Student: The target is a bulb-type lectin domain-containing protein from Marasmiineae fungi, and the binder is a nanobody.

Target sequence: MFLKQLLCVTALLASALSQSFVYPYGDELPENGALERGYGLISPSGAVTFGLTESGDLLLSALGKTLWSVTGTDASFVIMQPDGNLVAYTAQFVPVWFTNTVGNDHPYNLLCQDDGNLVLYEGGNIPVWYTNTAGQVP

Starting nanobody: QLQLVESGGGLVQAGGSMRLSCAASGSIEGYVMGWHRQAPGKQRELVAAILIIVARYDDSVKGRFTISRDNTKNTVYLQMNSLKVEDTAVYYCARFRLGDGVADYWGQGTQVTVSS

Folding the sequences together gives this model.
């Protein structure tokens, strides 16, 4: 009984610790880029990840620690729109979360950084939105 | 008033391919665009929709149909491959109102007939 219980707990913990995404963009979501469930960004060192989970949560993590999240939205994808807004949508294209960063100073890109921050840049170098999680990497 | 005009329909043999086009009289950039179809005696149903590069499909057409768009031409496309007799319908292009997902403009439709 105890050994069976331990194996169940280890399997659940291993599954939680193995939360990983597919990283087609590396550390940068460019204009018009989108992340579907199971897809994300990974910082250059590999220590910080951002992604959309299979349950539709936006999740920023560093070495197993959750730094920032958005839960309970039923998001199907998140997209870096060319209008400067980063928006999470349901499968029915209903917006359920957004950065509210509409602007005209292209390009807009989202960076997953080694310092633990997730930052939306305007014009390639001006932060217009961020999770404010710099320095939180364990 | 935005006008949507479908073209490219016709008669095609089962297993064949067809490409539909939807020309808009104004900008479609930033809008969800979709294709619906209505078979004889059935209700109009969503087939595919696209926002920027993200597409969603009805299960009955996944892997066979591809929606795409060209914002510089204000045009939406539906590439239909491996066509089945069940795909016979009038196909309509639509633009969706932001915020609530209700179609606010419809085309007049183009007939697709798939023969066995």
């Amino acid at each position: 009984m105890f050994l069976k219980q331990l194996l169940c707990v280890t399997a659940l913990l291993a599954s939680a610790l193995s939360q990983s995404f597919v990283y087609p963009y590396g550390d940068e979501l460019p204009e018009n880029g989108a992340l579907e469930r199971g897809y994300g960004l990974i910082s250059p060192s590999g220590a910080v990840t951002f992604g959309l989970t299979e349950s539709g949560d936006l999740l920023l993590s560093a070495l197993g620690k959750t730094l920032w999240s958005v839960t309970g939205t039923d998001a199907s994808f998140v997209i870096m729109q060319p209008d400067g807004n980063l928006v999470a949508y349901t499968a029915q294209f209903v917006p359920v979360w957004f950065t509210n960063t509409v602007g005209n100073d292209h390009p807009y890109n989202l960076l997953c950084q080694d310092d633990g921050n997730l930052v939306l840049y305007e014009g390639g170098n001006i932060p217009v939105w961020y999770t404010n999680t710099a320095g939180q990497v364990p | 008033q935005l006008q949507l005009v479908e073209s490219g329909g016709g008669l095609v043999q089962a297993g064949g391919s067809m490409r539909l086009s939807c020309a808009a009289s104004g900008s479609i950039e930033g809008y969800v665009m979709g294709w619906h179809r209505q078979a004889p005696g059935k209700q109009r149903e969503l087939v595919a929709a696209i926002l920027i590069i993200v597409a969603r499909y009805d299960d009955s057409v996944k892997g066979r149909f591809t929606i795409s768009r060209d914002n510089t031409k204000n045009t939406v496309y539906l590439q239909m491959n491996s066509l089945k007799v069940e795909d016979t319908a009038v196909y309509y292009c639509a633009r969706f109102r932001l915020g609530d997902g209700v179609a606010d403009y419809w085309g007049q439709g183009t007939q697709v007939t798939v023969s066995s």

Where do they meet?

Tutor: On a patch of target strands and loops, where aromatic F77, Y89 and F93 and aliphatic I79 lie among polar N32, E36, S76 and Q81. The nanobody starts out touching it with V32 in its CDR1 loop and A49, L51, I52, I53, V54 and R56 in CDR2. Numbering is sequential along each chain, not by an antibody scheme. All structures and binding effects here are computed, and would take experiments to confirm.

Student: Each round tests a nanobody swap against the incumbent, the best design so far. What does V54L do?

Tutor: Predicted affinity decreases sharply. V54 rests against the target's F77, while the leucine variant has no reliable pose. The longer side chain may not fit.

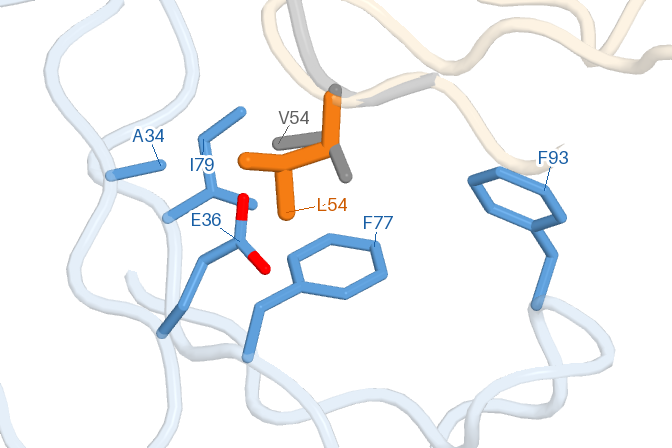
V54L laid onto the earlier design's pose, with the old side chain gray, the new one orange and target residues, including F77 and I79, blue. Only one of the repeated predictions is pictured each time, with dashes for its possible hydrogen bonds; the text follows the consensus of the predictions, so the two can differ.

Student: And R56T?

Tutor: It is predicted to bind far worse. R56 forms a salt bridge with target E36, hydrogen-bonds to S76 and lies against F93. Threonine is short and uncharged, which may be why no convincing complex emerges.

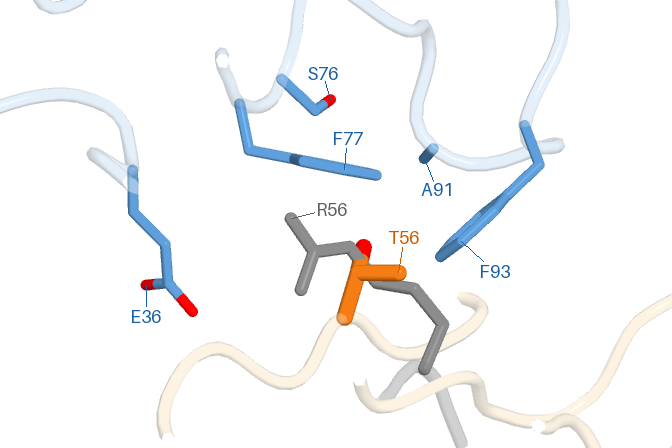
R56T with target E36, S76 and F93.

Student: What about L51Y?

Tutor: It comes out ahead in the prediction and becomes the incumbent. Tyrosine keeps leucine's contacts with target F77, Y89 and F93 and adds a hydrogen bond to Q81, although binder I52 loses touch with Q81 and P82. A ring with a polar tip seems to suit an aromatic patch bordered by an amide.

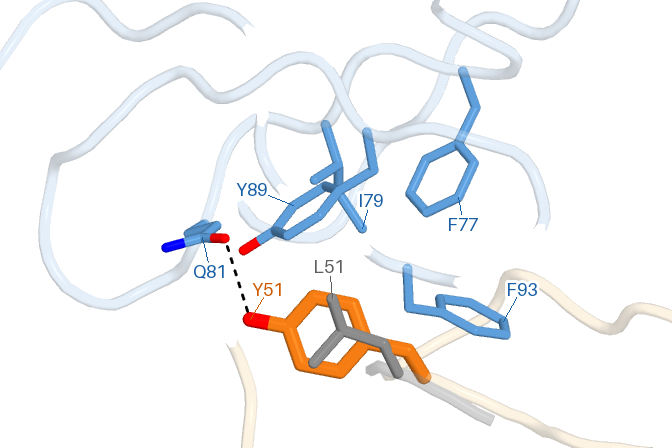
L51Y among target F77, Q81, Y89 and F93.

Student: Over in CDR3, how does G99R fare?

Tutor: Predicted affinity is about unchanged, so glycine stays. It only grazes target F93, V94 and P95, and arginine finds no lasting partner.

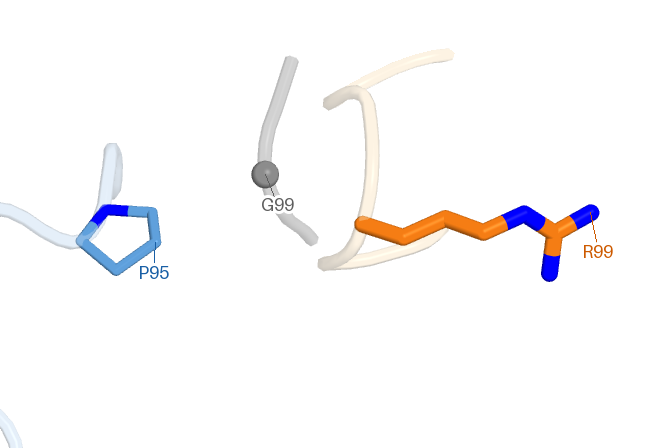
G99R with target P95.

Student: What does V54L do alongside Y51?

Tutor: It again comes out far behind in the prediction. Valine's contact with target F77 gives way to an uncertain pose, suggesting a size or shape restriction with either residue at binder position 51.

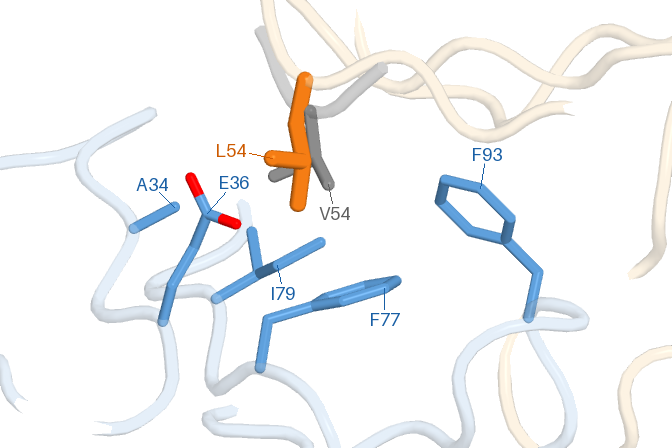
V54L with target A34, F77 and I79.

Student: And L98Y, in CDR3?

Tutor: The prediction is roughly level, and leucine stays. L98 skims target Y89 and F93, whereas tyrosine settles against Y89. A closer contact need not bring a gain.

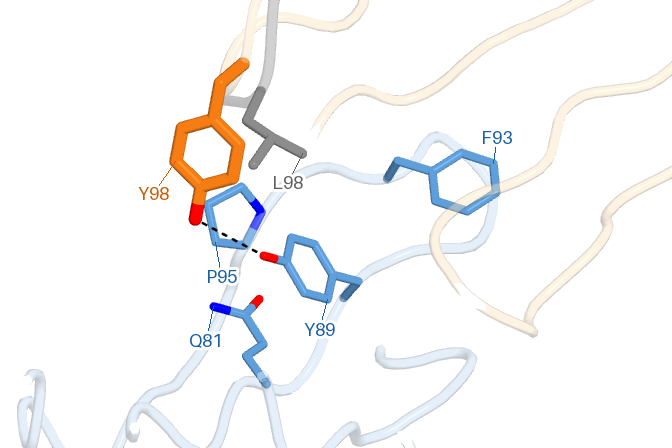
L98Y with target Y89 and F93.

Student: What happens with Y51G?

Tutor: This is expected to be a much weaker binder, with no dependable pose. Glycine removes both the ring that meets the target's aromatics and the hydroxyl available to Q81, probably leaving a hollow in the interface.

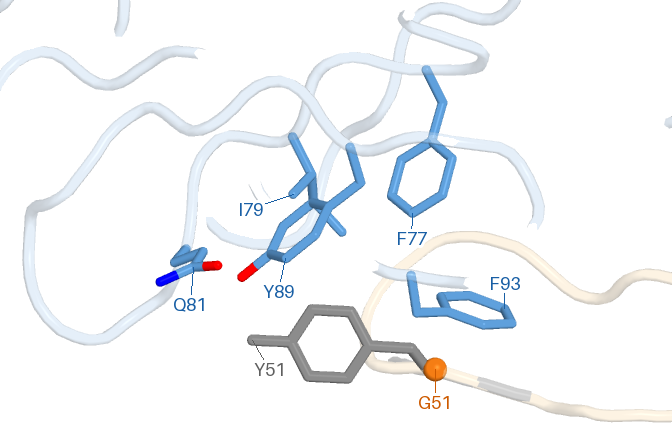
Y51G laid onto the earlier design's pose, with target F77, Q81, Y89 and F93.

Student: How about R56T on this incumbent?

Tutor: Predicted affinity decreases. Threonine still touches target F93, but loses the E36 salt bridge, the A91 contact and the hydrogen bonds to S76 and its backbone. Touching F93 apparently cannot replace that network.

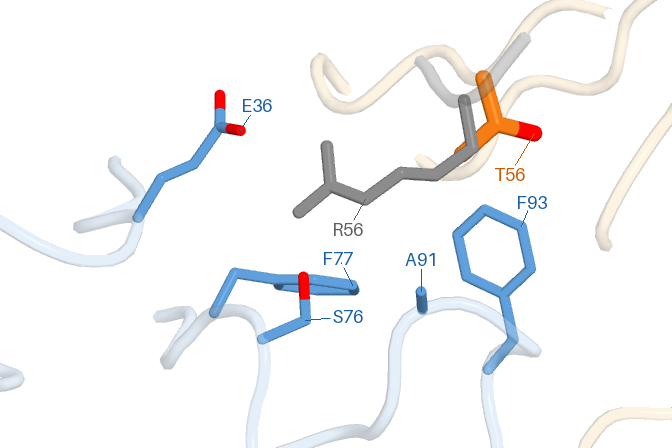
R56T with target E36, S76, A91 and F93.

Student: And A49Y, in CDR2?

Tutor: It is predicted to bind worse. Alanine just brushes target F93, while tyrosine presses against it. That doesn't explain the loss, though the added bulk could disturb neighbouring side chains.

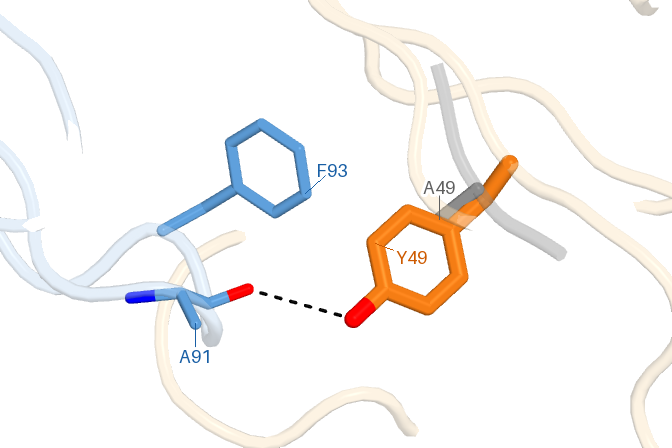
A49Y with target A91 and F93.

Student: What does Y51H give?

Tutor: A large decrease in predicted affinity, and no trustworthy pose. Histidine is aromatic too, but smaller and more polar, so it may fail to cover target F77, Y89 and F93 while reaching Q81.

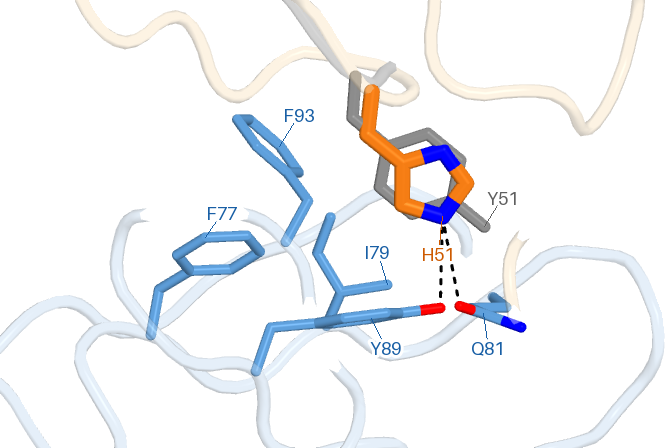
Y51H among target F77, Q81, Y89 and F93.

Student: And next door, I52G?

Tutor: That variant comes out far behind in the prediction. Isoleucine nestles against target N32 and I79, and with glycine the binder's placement is uncertain. Lost nonpolar surface and a floppier loop could both contribute.

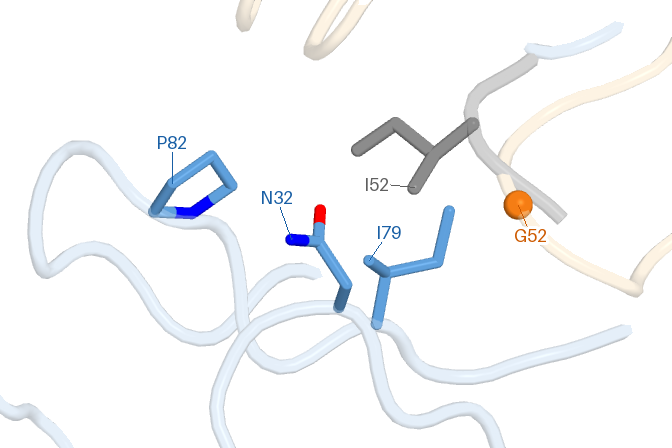
I52G with target N32, I79 and P82.

Student: What about G101L, in CDR3?

Tutor: It is expected to be a stronger binder, so L101 joins Y51 in the incumbent. Glycine has no lasting contact, whereas leucine reaches target Q92 and F93, and binder L98 now rests on target Y89. The gain plausibly comes from burying more of the aromatic patch.

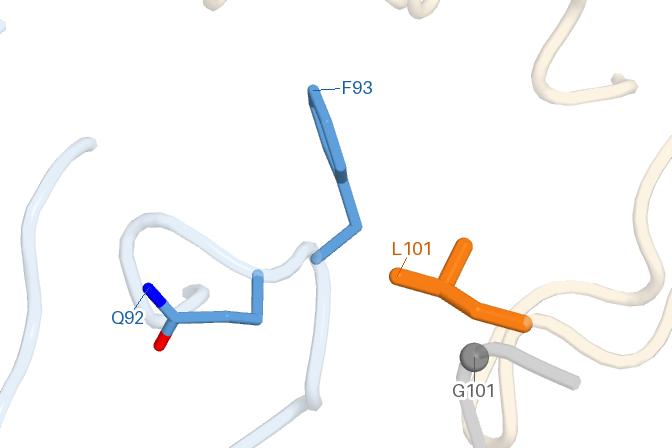
G101L with target Q92 and F93.

Student: How does I52Q do?

Tutor: It is predicted to bind much worse. Glutamine keeps the contact with target I79 but loses N32. Binder Y51 also stops packing against target Q81, and binder I53 against target G33, so a flexible polar side chain here seems to unsettle its neighbours.

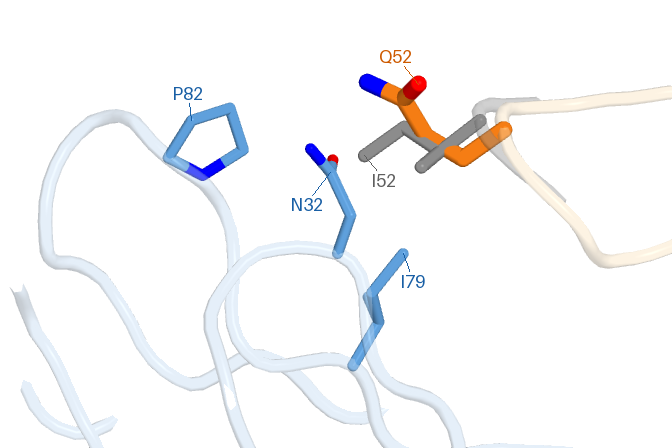
I52Q with target N32, I79 and P82.

Student: And F96L, in CDR3?

Tutor: Predicted affinity increases, and the swap is carried forward. Neither residue touches the target consistently, so the contacts offer no explanation. An effect on the shape of CDR3 is only a guess.

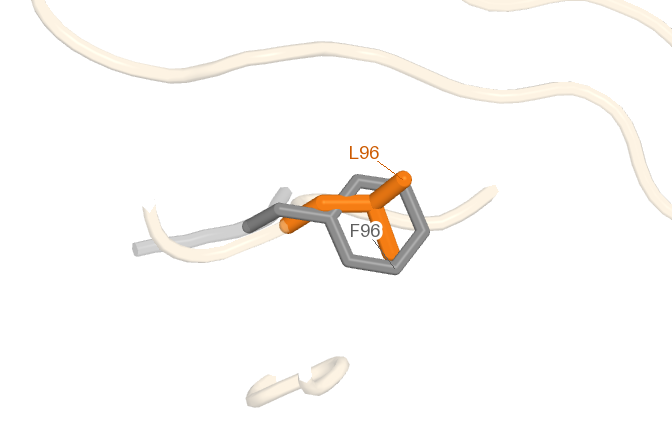
F96L, with no target residue close enough to be drawn.

Student: What happens with Y51R?

Tutor: It is expected to be a far weaker binder, without a credible pose. Arginine could in principle hydrogen-bond to target Q81 as tyrosine does, but its flexible, charged chain probably fits poorly among F77, Y89 and F93.

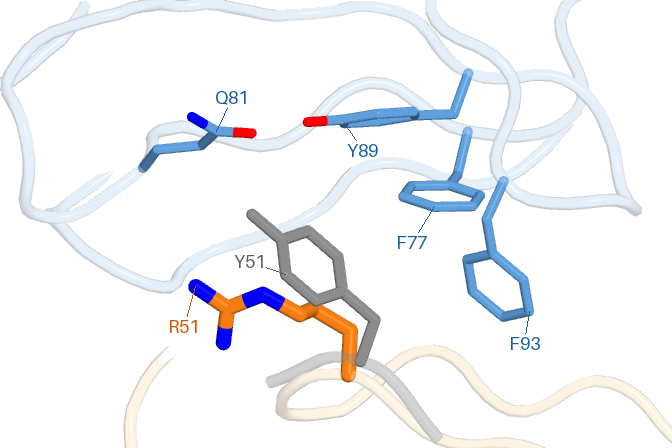
Y51R laid onto the earlier design's pose, with target F77, Q81, Y89 and F93.

Student: And R56Y?

Tutor: Predicted affinity decreases steeply. Tyrosine lies against target Q92 and F93 but gives up E36, S76 and A91. Binder V54 gains a contact with target F93 while binder A49 loses its own, and binder Y51 leaves target F77. As with threonine, the missing salt bridge and hydrogen bonds are a likely cause.

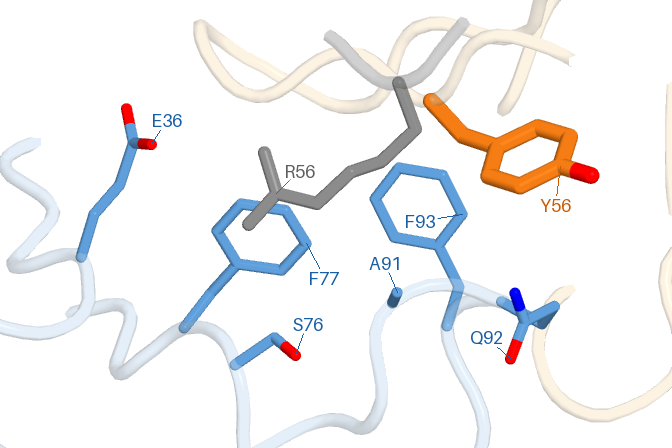
R56Y with target E36, S76, Q92 and F93.

Student: What about I52M?

Tutor: It comes out far behind in the prediction. Methionine keeps isoleucine's contacts with target N32 and I79 and adds Q81 and P82, so contacts alone don't account for this. Isoleucine's stiffer, branched shape may matter more than reach.

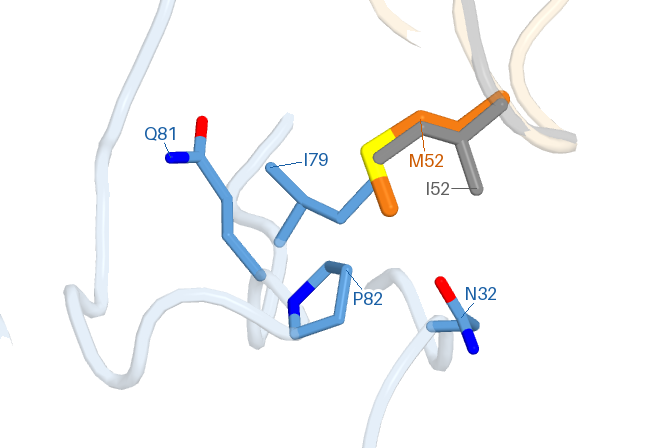
I52M with target N32, I79, Q81 and P82.

Student: Which design is best overall?

Tutor: The one carrying L51Y, F96L and G101L. It is predicted to bind far better than the start, with a confidently modelled interface.

Its sequence: QLQLVESGGGLVQAGGSMRLSCAASGSIEGYVMGWHRQAPGKQRELVAAIYIIVARYDDSVKGRFTISRDNTKNTVYLQMNSLKVEDTAVYYCARLRLGDLVADYWGQGTQVTVSS

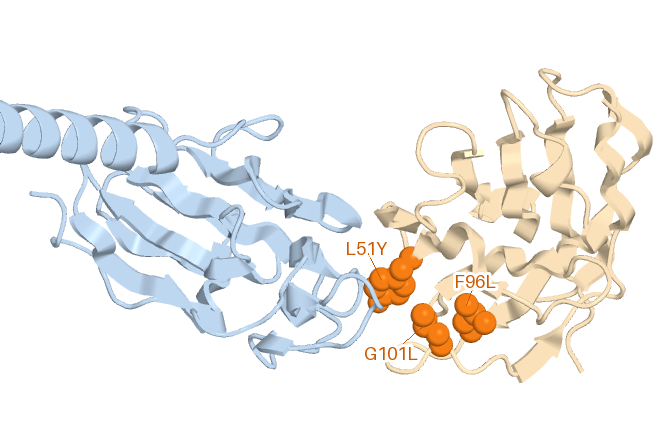
The whole final complex, with the target pale blue, the binder pale orange and the side chains that differ from the start as orange spheres.

Student: So what does this target want from a binder?

Tutor: The predictions favor an interface carried by CDR2. Position 51 is best as tyrosine, covering target F77, Y89 and F93 while hydrogen-bonding to Q81. Positions 52 and 54 favor nonpolar side chains that branch close to the backbone: isoleucine against target N32 and I79, and valine against F77. Position 56 favors arginine, with the charge and reach for target E36 and S76.

CDR3 adds support. In the final model, binder L101 lies on target F93, binder G99 forms a backbone-to-backbone hydrogen bond with that same residue, and binder L98 meets target Y89. Leucine is also favored over phenylalanine at 96, without steady contact.

The predictions argue against glycine, histidine or arginine at 51, glycine, glutamine or methionine at 52, threonine or tyrosine at 56, and the extra bulk of tyrosine at 49 or leucine at 54. On this surface, shape and chemical fit appear to count for more than simply touching more of the target.